A nanobody against a RelE/ParE family toxin

The target was a RelE/ParE family toxin from a type II toxin-antitoxin system of Bacteroidota. The site combined a strand near its N terminus with neighbouring helices bearing both hydrophobic and polar side chains.

Target sequence: MKREVVITPLAFYEIENLFEFLVLKWNHKVKTKFSNKLNDIINLIADDPEMFPVSNKSRRIRKCVISKQSILFYKFNDKHIVILSLFDTRQDPNKINKIK

Starting nanobody: QVQLVESGGGSVQAGGSLRLSCAASGSLSDFNAVGWFRQAPGKEREGVAALRTRDGSTYYANSVKGRFTVSLDNAKNTVYLQMNSLKPEDTALYYCAASPFFFGGRWYFGYYGYWGQGTQVTVSA

A model of the two together, with the target as the first chain:
């Protein structure tokens, strides 16, 4: 079964903001390496969505640690993988409550 | 941020060819995917062809496979769509798009965040 990948507006803007930050703080090579890693992880999730653990805050939301600073939150059903957020771990943990 | 501008559309008889161009204001190699979508009147926008910028691998909709070729010229920062053996059903507004993601075979245009305004292709019988 081939699921479609959906990227929420929140996740899309968080990803773009992180890419902009990486270019400004570091360089294009660092941004490209992170972008490739993120893309590969989302492809793995689309092929096997149960490979990463369920989040402590919801049994329907799963998390994948991308780096020390970034956690990818997603959910899925029979038809979709929904990328909910790319969360900066330096943010207030209570902001996780805004992930739908 | 990147701006995308399509060109090369026009009218052609069935069996003919057209080449679409999409010039980008920023580096297309900063994205994992570039591609072409189309929308015919009264129909949903559909994926036509996509290219993974990292390695040049390509994907095509079944309806255009063997007739259309997508390519990227990094030096000119331009993506092309060569359309051969055109059919009246290829008539549509064609859009160039870019995304930070490439999920081969998956045509969810919601993750293509950068879009051109489109160029019209009309194929007469």
């Amino acid at each position: 079964m081939k699921r479609e990948v959906v990227i929420t507006p929140l996740a899309f803007y968080e990803i773009e903001n992180l890419f902009e930050f990486l270019v400004l703080k570091w360089n294009h090579k660092v941004k490209t390496k992170f972008s490739n890693k993120l893309n590969d992880i989302i492809n793995l999730i689309a092929d096997d969505p149960e490979m990463f653990p369920v989040s402590n805050k919801s049994r329907r939301i799963r998390k994948c640690v991308i780096s020390k600073q970034s956690i990818l939150f997603y959910k899925f059903n029979d038809k979709h993988i929904v990328i909910l957020s790319l969360f900066d771990t330096r943010q207030d943990p209570n902001k996780i409550n805004k992930i739908k | 941020q990147v701006q995308l501008v399509e060109s090369g559309g026009g009218s052609v008889q069935a069996g003919g060819s057209l080449r679409l161009s999409c010039a980008a204001s920023g580096s297309l190699s900063d994205f994992n995917a570039v591609g072409w979508f189309r929308q015919a009147p009264g129909k949903e926008r559909e994926g036509v062809a996509a290219l993974r910028t990292r390695d040049g691998s390509t994907y095509y909709a079944n309806s255009v496979k063997g007739r259309f070729t997508v390519s990227l010229d990094n030096a000119k920062n331009t993506v092309y769509l060569q359309m051969n053996s055109l059919k009246p059903e290829d008539t549509a507004l064609y859009y160039c798009a870019a995304s930070p993601f490439f999920f081969g075979g998956r045509w969810y245009f919601g993750y293509y965040g950068y879009w051109g305004q489109g160029t019209q292709v009309t194929v007469s019988a």

All structures and binding outcomes here were computed, and none was measured experimentally. Residues are numbered sequentially along each chain, without an antibody numbering scheme. The starting nanobody bound in the model mainly through its CDR3 loop, where all the replacements fell. Each step modified the current lead, the best design up to that point.

1. The first replacements were P100F, W107N and Y108P. Pro100 had touched target Phe12 and Phe19, Tyr108 had touched target Val6, and Trp107 had no stable partner. Computed binding went up, and all three were carried forward. Phe100 lay against target Phe19 and Lys31 and made a backbone hydrogen bond to Asn39. Asn107 bonded to the backbone of target Val5, while Pro108 made no lasting contact. Either new interaction could have helped, but their effects were not separated here.

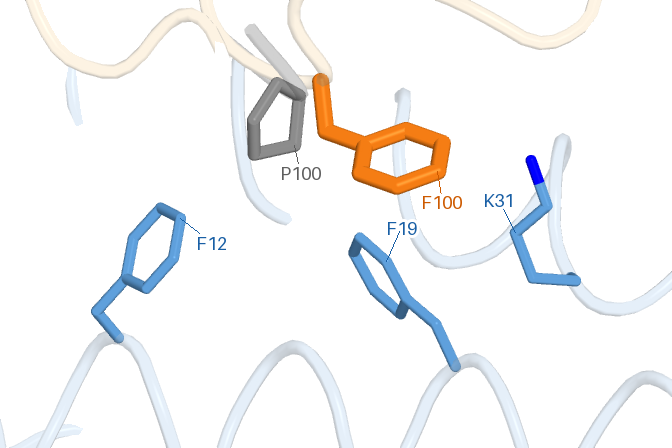
P100F is shown with the old side chain gray, the new one orange, and target Phe12, Phe19 and Lys31 blue. The close-ups each come from a single predicted structure, whose polar contacts are dashed; the text goes by what most predictions agree on, which may be fewer bonds.

2. R106I replaced an arginine that touched target Lys2 and Ala46, hydrogen-bonded to the Arg3 and Ala46 backbones, and formed a salt bridge with Asp47. The variant ranked worse. Ile106 met only target Glu4, probably because a short hydrocarbon could supply neither arginine's reach nor its polar bonds.

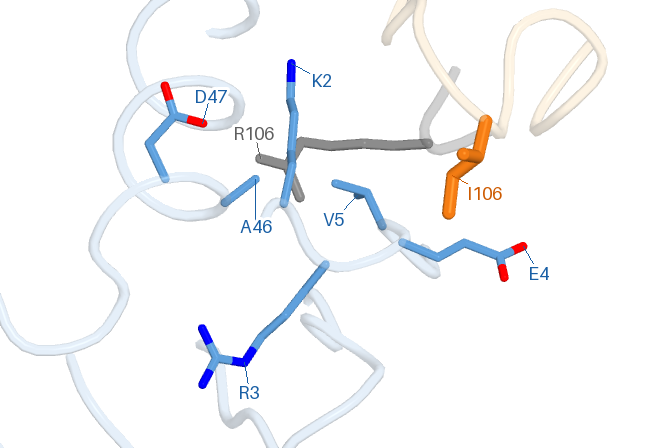
R106I is shown among target Lys2, Arg3, Glu4, Ala46 and Asp47.

3. R54Y in CDR2, the one exception to the CDR3 replacements so far, came with F100L and F103M. Arg54 had touched target Asn36 and paired with Asp40, Phe100 had met target Phe19 and Lys31, and Phe103 had covered target Val5, Ile7 and Ile42. Computed binding went down sharply. The binder could not be placed reliably, so losing a salt bridge and two rings was only a possible explanation.

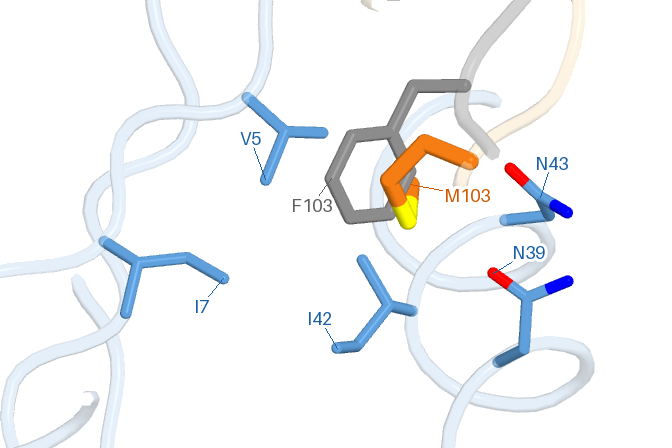
F103M appears beside target Val5, Ile7 and Ile42.

4. This step combined F101M, R106F and Y111S. Phe101 had contacted target Ile7, Phe12 and Ile15, and Arg106 had paired with target Asp47. Tyr111 had rested on target Val6, Ile7 and Phe12, bonding to the Ile7 backbone. The combination was predicted to be strongly deleterious. No dependable binding geometry emerged to show which replacement was responsible.

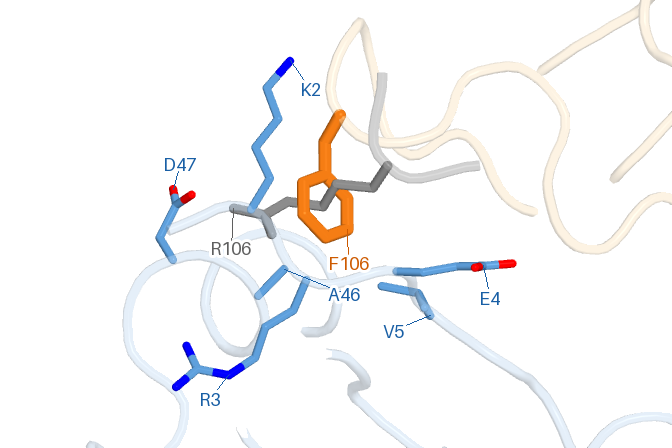
R106F is drawn near target Lys2, Arg3 and Asp47.

5. F101L, F103L and Y111L exchanged three rings gathered around target Ile7 for leucines. Together they were predicted to diminish binding. Leu101 reached target Ile7, Leu38, Asn39 and Ile42, but Leu103 kept only target Val5, and Leu111 touched target Val5 and Ile7 without the backbone bond. Hydrophobic character alone apparently did not substitute for the shapes and bonding of this group.

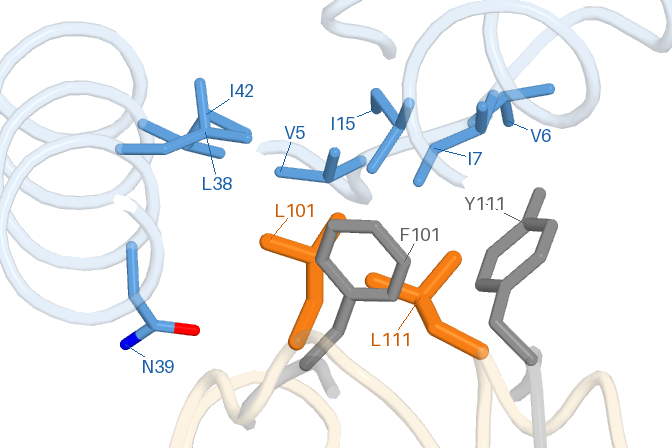
F101L and Y111L are shown with target Val5, Ile7, Leu38 and Ile42.

6. R106L replaced the arginine linking the target's N terminus to its Ala46 and Asp47. Computed binding went down, leaving the step 1 design as the current lead. Leu106 retained only target Lys2, again suggesting that the polar links mattered in this pose.

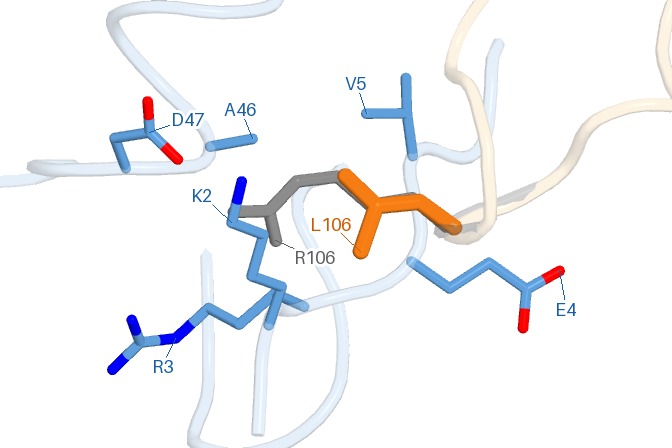
R106L appears with target Lys2, Ala46 and Asp47.

7. G110R added a side chain where glycine had made no consistent contact. It was predicted to boost binding and joined the current lead. Arg110 formed a salt bridge with target Glu4, so complementing that negative charge on the strand was the likely benefit.

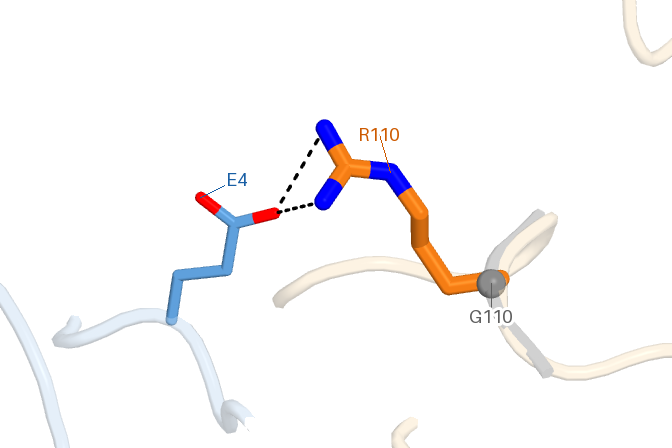
G110R is drawn with target Glu4.

8. Next came F102Q, R106K and N107E. The Phe102 backbone had bonded to target Asn39 and Asn43, Arg106 had held its links to target Arg3, Ala46 and Asp47, and Asn107 had touched target Glu4 and bonded to the Val5 backbone. The design ranked far worse and was dropped. Its pose was too uncertain to interpret, although repulsion between binder Glu107 and target Glu4 was conceivable.

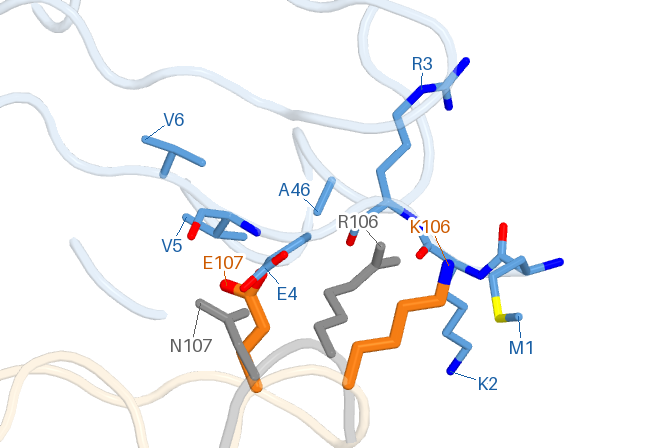
R106K and N107E are laid onto the earlier pose, near target Lys2, Glu4 and Val5.

9. F100D, F102I and R106K changed the ring on target Phe19, the residue bonded to target Asn39 and Asn43, and the partner of target Asp47. Computed binding went down steeply, and none was kept. Asp100 gained a salt bridge with target Lys31 but sat near the like-charged Glu16. Ile102 lost the bond to target Asn43, and Lys106 found no stable partner. Repulsion and lost bonds probably outweighed the new ion pair.

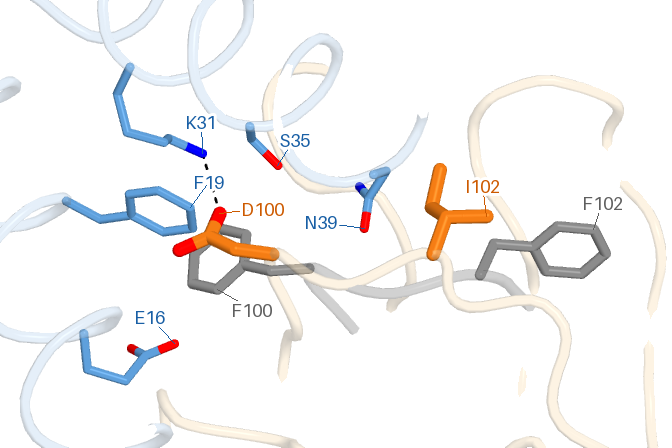
F100D and F102I appear among target Glu16, Phe19, Lys31 and Asn39.

10. P108Y, Y111T and G113Y were made together. Pro108 and Gly113 had lacked lasting contacts, whereas Tyr111 had met target Val6, Ile7 and Phe12. The design ranked far better and became the current lead. In a shifted pose, Tyr108 lay on target Glu4 and Val5, and Thr111 on target Val5 and Ile7. Tyr113 covered target Ile7, Pro9 and Phe12 and bonded to the Ile7 and Thr8 backbones. Binder Phe100 gained target Phe12 and Ile15, while binder Arg54 lost its salt bridge. A smaller residue at 111 may have let the loop settle along the strand.

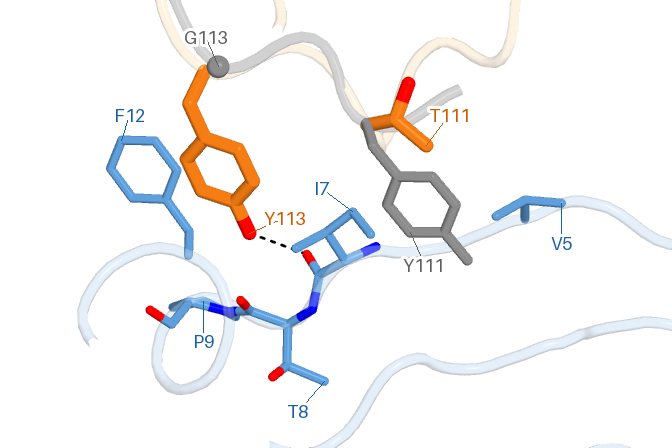
Y111T and G113Y are shown by target Ile7, Thr8, Pro9 and Phe12, with the old binder laid onto the new pose.

11. F103W enlarged a ring that now rested on target Ile42 and Asn43. The replacement was predicted to be deleterious. Trp103 additionally reached target Val5, but binder Phe102 lost its backbone bond to target Asn43, suggesting that the extra bulk disturbed its neighbour.

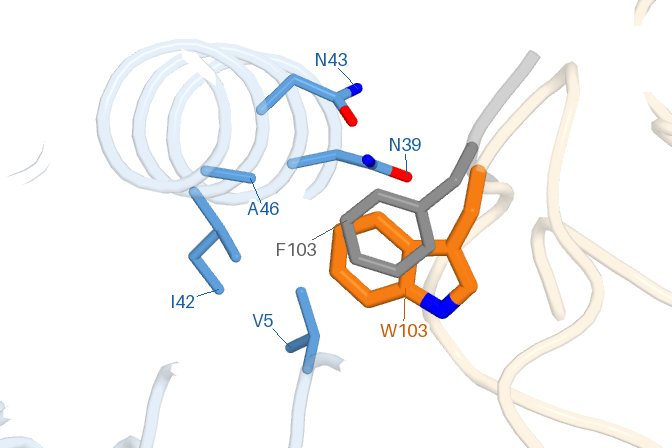
F103W is drawn beside target Val5, Ile42 and Asn43.

12. This step made F102N, F103R and R110H. Phe102 had bonded to target Asn39 and Asn43, and Phe103 had touched target Ile42 and Asn43. Arg110 had lain along target Glu4 and Val6, sharing a backbone hydrogen bond with Ile7. The variant ranked worse. The backbone bonds survived, but His110 lost target Glu4. Arg103 left target Ile42 and paired with Asp47, close to the positive Lys2. That repulsion or the lost packing could have offset the salt bridge.

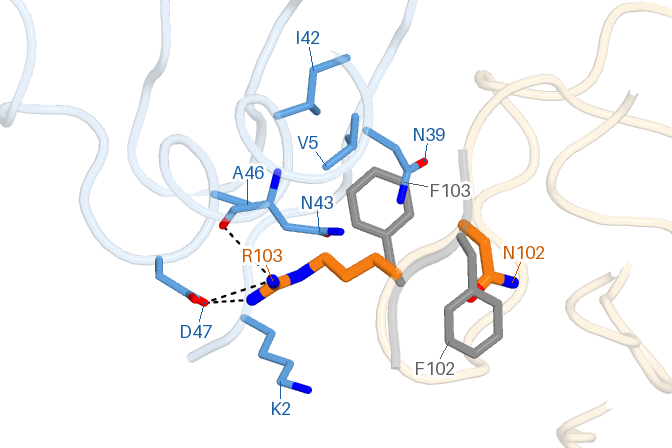
F103R and F102N appear with target Lys2, Asn39, Ile42, Asn43 and Asp47.

13. R106T, Y108W and Y113L followed. Arg106 by now only grazed target Lys2, Tyr108 lay on target Glu4 and Val5, and Tyr113 engaged target Ile7, Thr8, Pro9 and Phe12. The set was predicted to diminish binding greatly. Thr106 brushed target Glu4, Trp108 had no regular partner, and Leu113 kept only target Phe12. Binder Arg110 also lost its bond to target Ile7. A loosened hold on the strand was the likely cause, though no single replacement could be blamed.

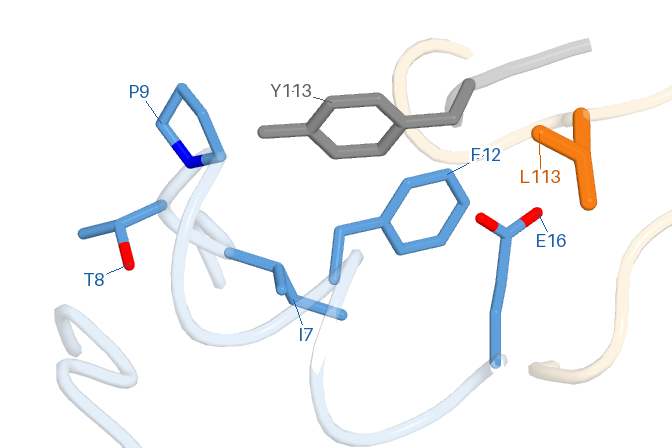
Y113L is shown with target Ile7, Thr8, Pro9 and Phe12.

14. F100P restored the starting proline where phenylalanine spanned target Phe12, Ile15, Glu16 and Phe19. Computed binding went down, so Phe100 stayed. Pro100 reached only target Phe12, which suggested that this helix face rewarded a broad ring.

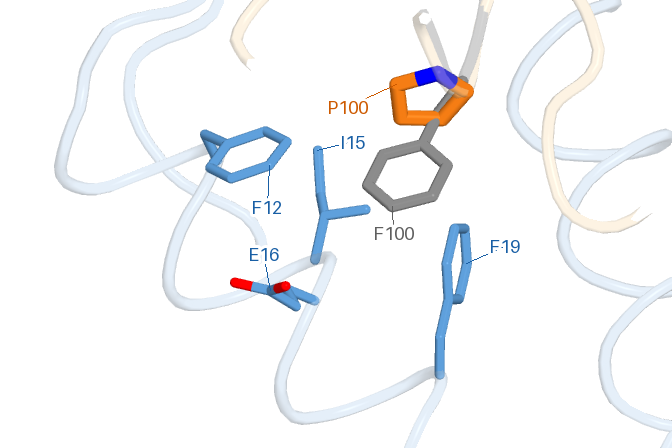
F100P appears against target Phe12, Ile15, Glu16 and Phe19.

15. R106K alone replaced the arginine that skimmed target Lys2. It was predicted to be neutral and was not adopted. Lys106 made no persistent contact. Arginine had already lost its polar network in the shifted pose, so there was presumably little left to lose.

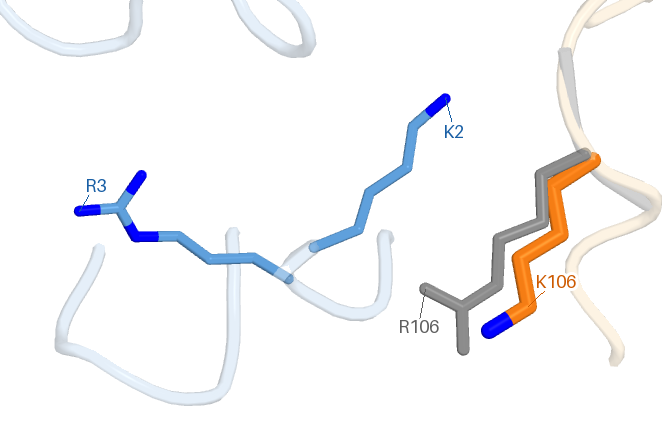
R106K is drawn near target Lys2 and Arg3.

16. F100Y, Y108S and T111A changed the ring on the target's Phe12 helix and two residues touching its strand around Val5. The design ranked about the same, and the current lead stood. Tyr100 hydrogen-bonded to target Glu16 but lost Ile15, Ser108 bonded to the backbone of target Val5, and Ala111 still touched target Val5 and Ile7. Small residues seemed adequate at 108 and 111, although opposing effects might have cancelled.

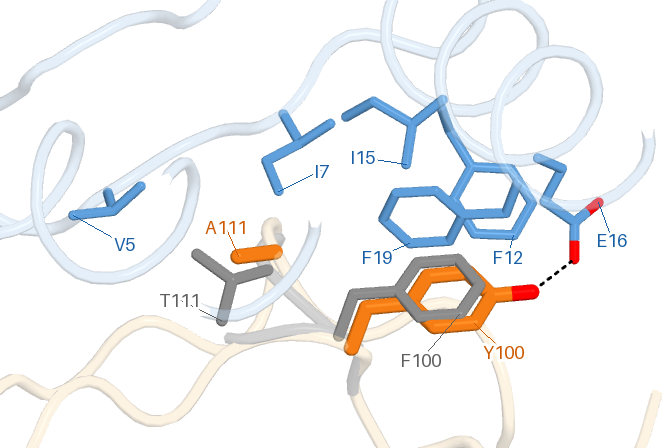
F100Y and T111A are shown with target Val5, Ile7, Phe12, Glu16 and Phe19.

17. F100Y by itself added a hydroxyl to the ring contacting target Phe12, Ile15, Glu16 and Phe19. Computed binding was essentially unchanged, and phenylalanine was retained. Tyr100 again traded contact with target Ile15 for a bond to Glu16, apparently an even exchange.

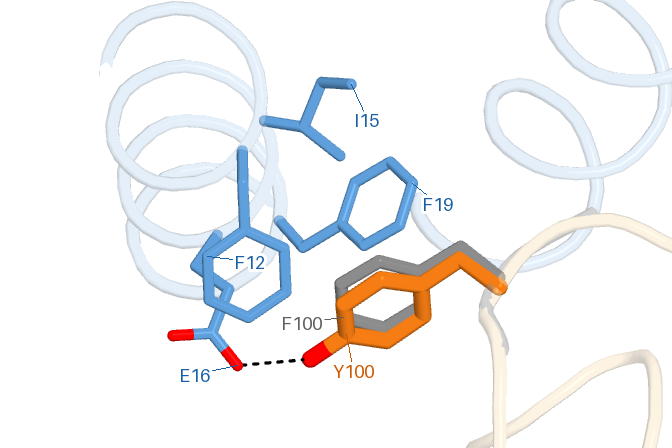
F100Y is drawn beside target Phe12, Ile15, Glu16 and Phe19.

18. T111Y returned tyrosine to the position where threonine touched target Val5 and Ile7. The variant ranked far worse. Tyr111 bonded to the backbones of both residues, yet binder Phe100 lost target Phe12, Ile15 and Glu16. The bulky ring probably forced a pose that pulled the loop off the helix, a cost its local hydrogen bonds did not repay.

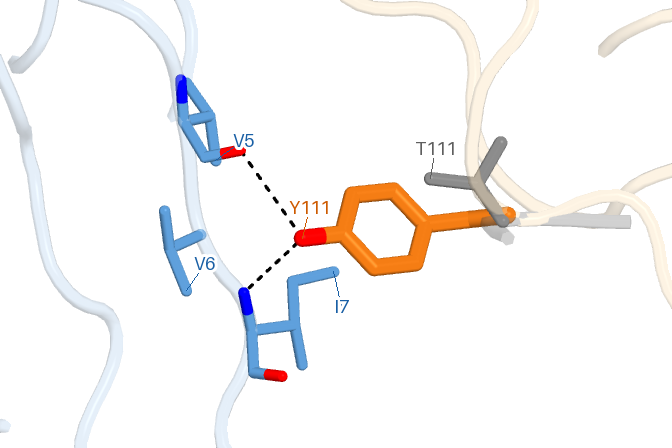
T111Y appears by target Val5, Val6 and Ile7, with the old binder laid onto the new pose.

19. F101Y put a hydroxyl on the ring surrounded by target Ile7, Ile15, Leu38, Asn39 and Ile42. It was predicted to diminish binding. Tyr101 lost target Ile15 and Asn39, and binder Phe100 also lost target Ile15. This largely hydrophobic pocket likely had little room for a polar tip.

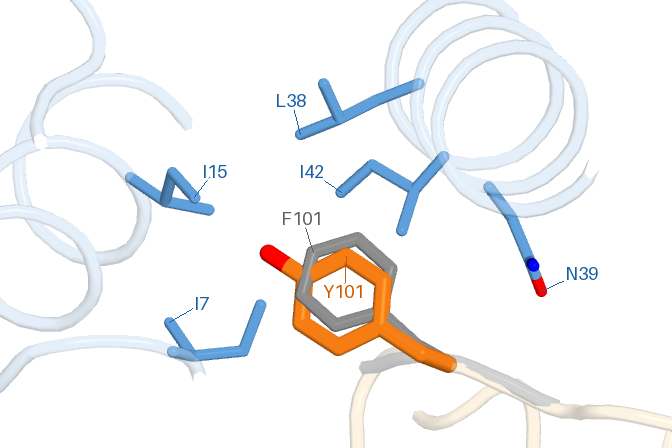
F101Y is shown among target Ile7, Ile15, Leu38, Asn39 and Ile42.

The best design overall came from step 10. It carried P100F, W107N, G110R, Y111T and G113Y, with position 108 back at its original tyrosine. It ranked far better than the start, and its interface was predicted with confidence.

Final nanobody: QVQLVESGGGSVQAGGSLRLSCAASGSLSDFNAVGWFRQAPGKEREGVAALRTRDGSTYYANSVKGRFTVSLDNAKNTVYLQMNSLKPEDTALYYCAASFFFFGGRNYFRTYYYWGQGTQVTVSA

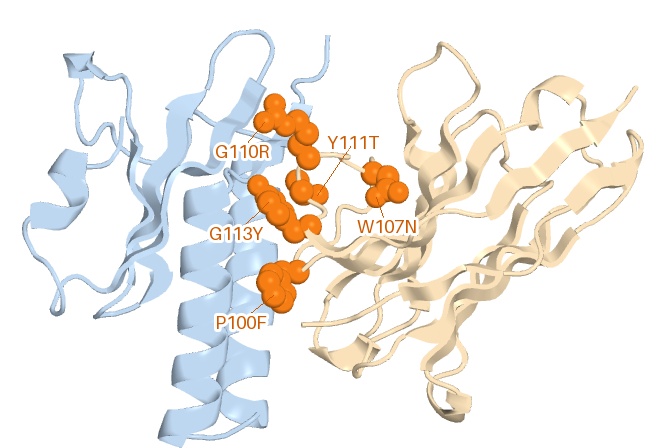
The final complex is shown with the target pale blue, the binder pale orange, and side chains differing from the start as orange spheres.

The predictions favored a CDR3 that covered the target's hydrophobic helix surfaces while hydrogen-bonding to its strand. On the helices, that meant phenylalanine or tyrosine at binder position 100 and phenylalanine at 101 and 103, with the backbone of 102 bonded to target Asn39 and Asn43. Along the strand, they favored Arg110 near target Glu4 and a small residue at 111, threonine or perhaps alanine. Tyr113 offered both packing and bonds to the target backbone, though it was never tested alone. Position 108 tolerated serine in one combination, and Arg106 seemed to matter mainly before the pose shifted.

The predictions argued against proline at 100, a hydroxyl at 101, a larger ring at 103 and, in the final pose, tyrosine at 111. Combined replacements also cast doubt on placing a negative charge near target Glu16 or a positive one near target Lys2.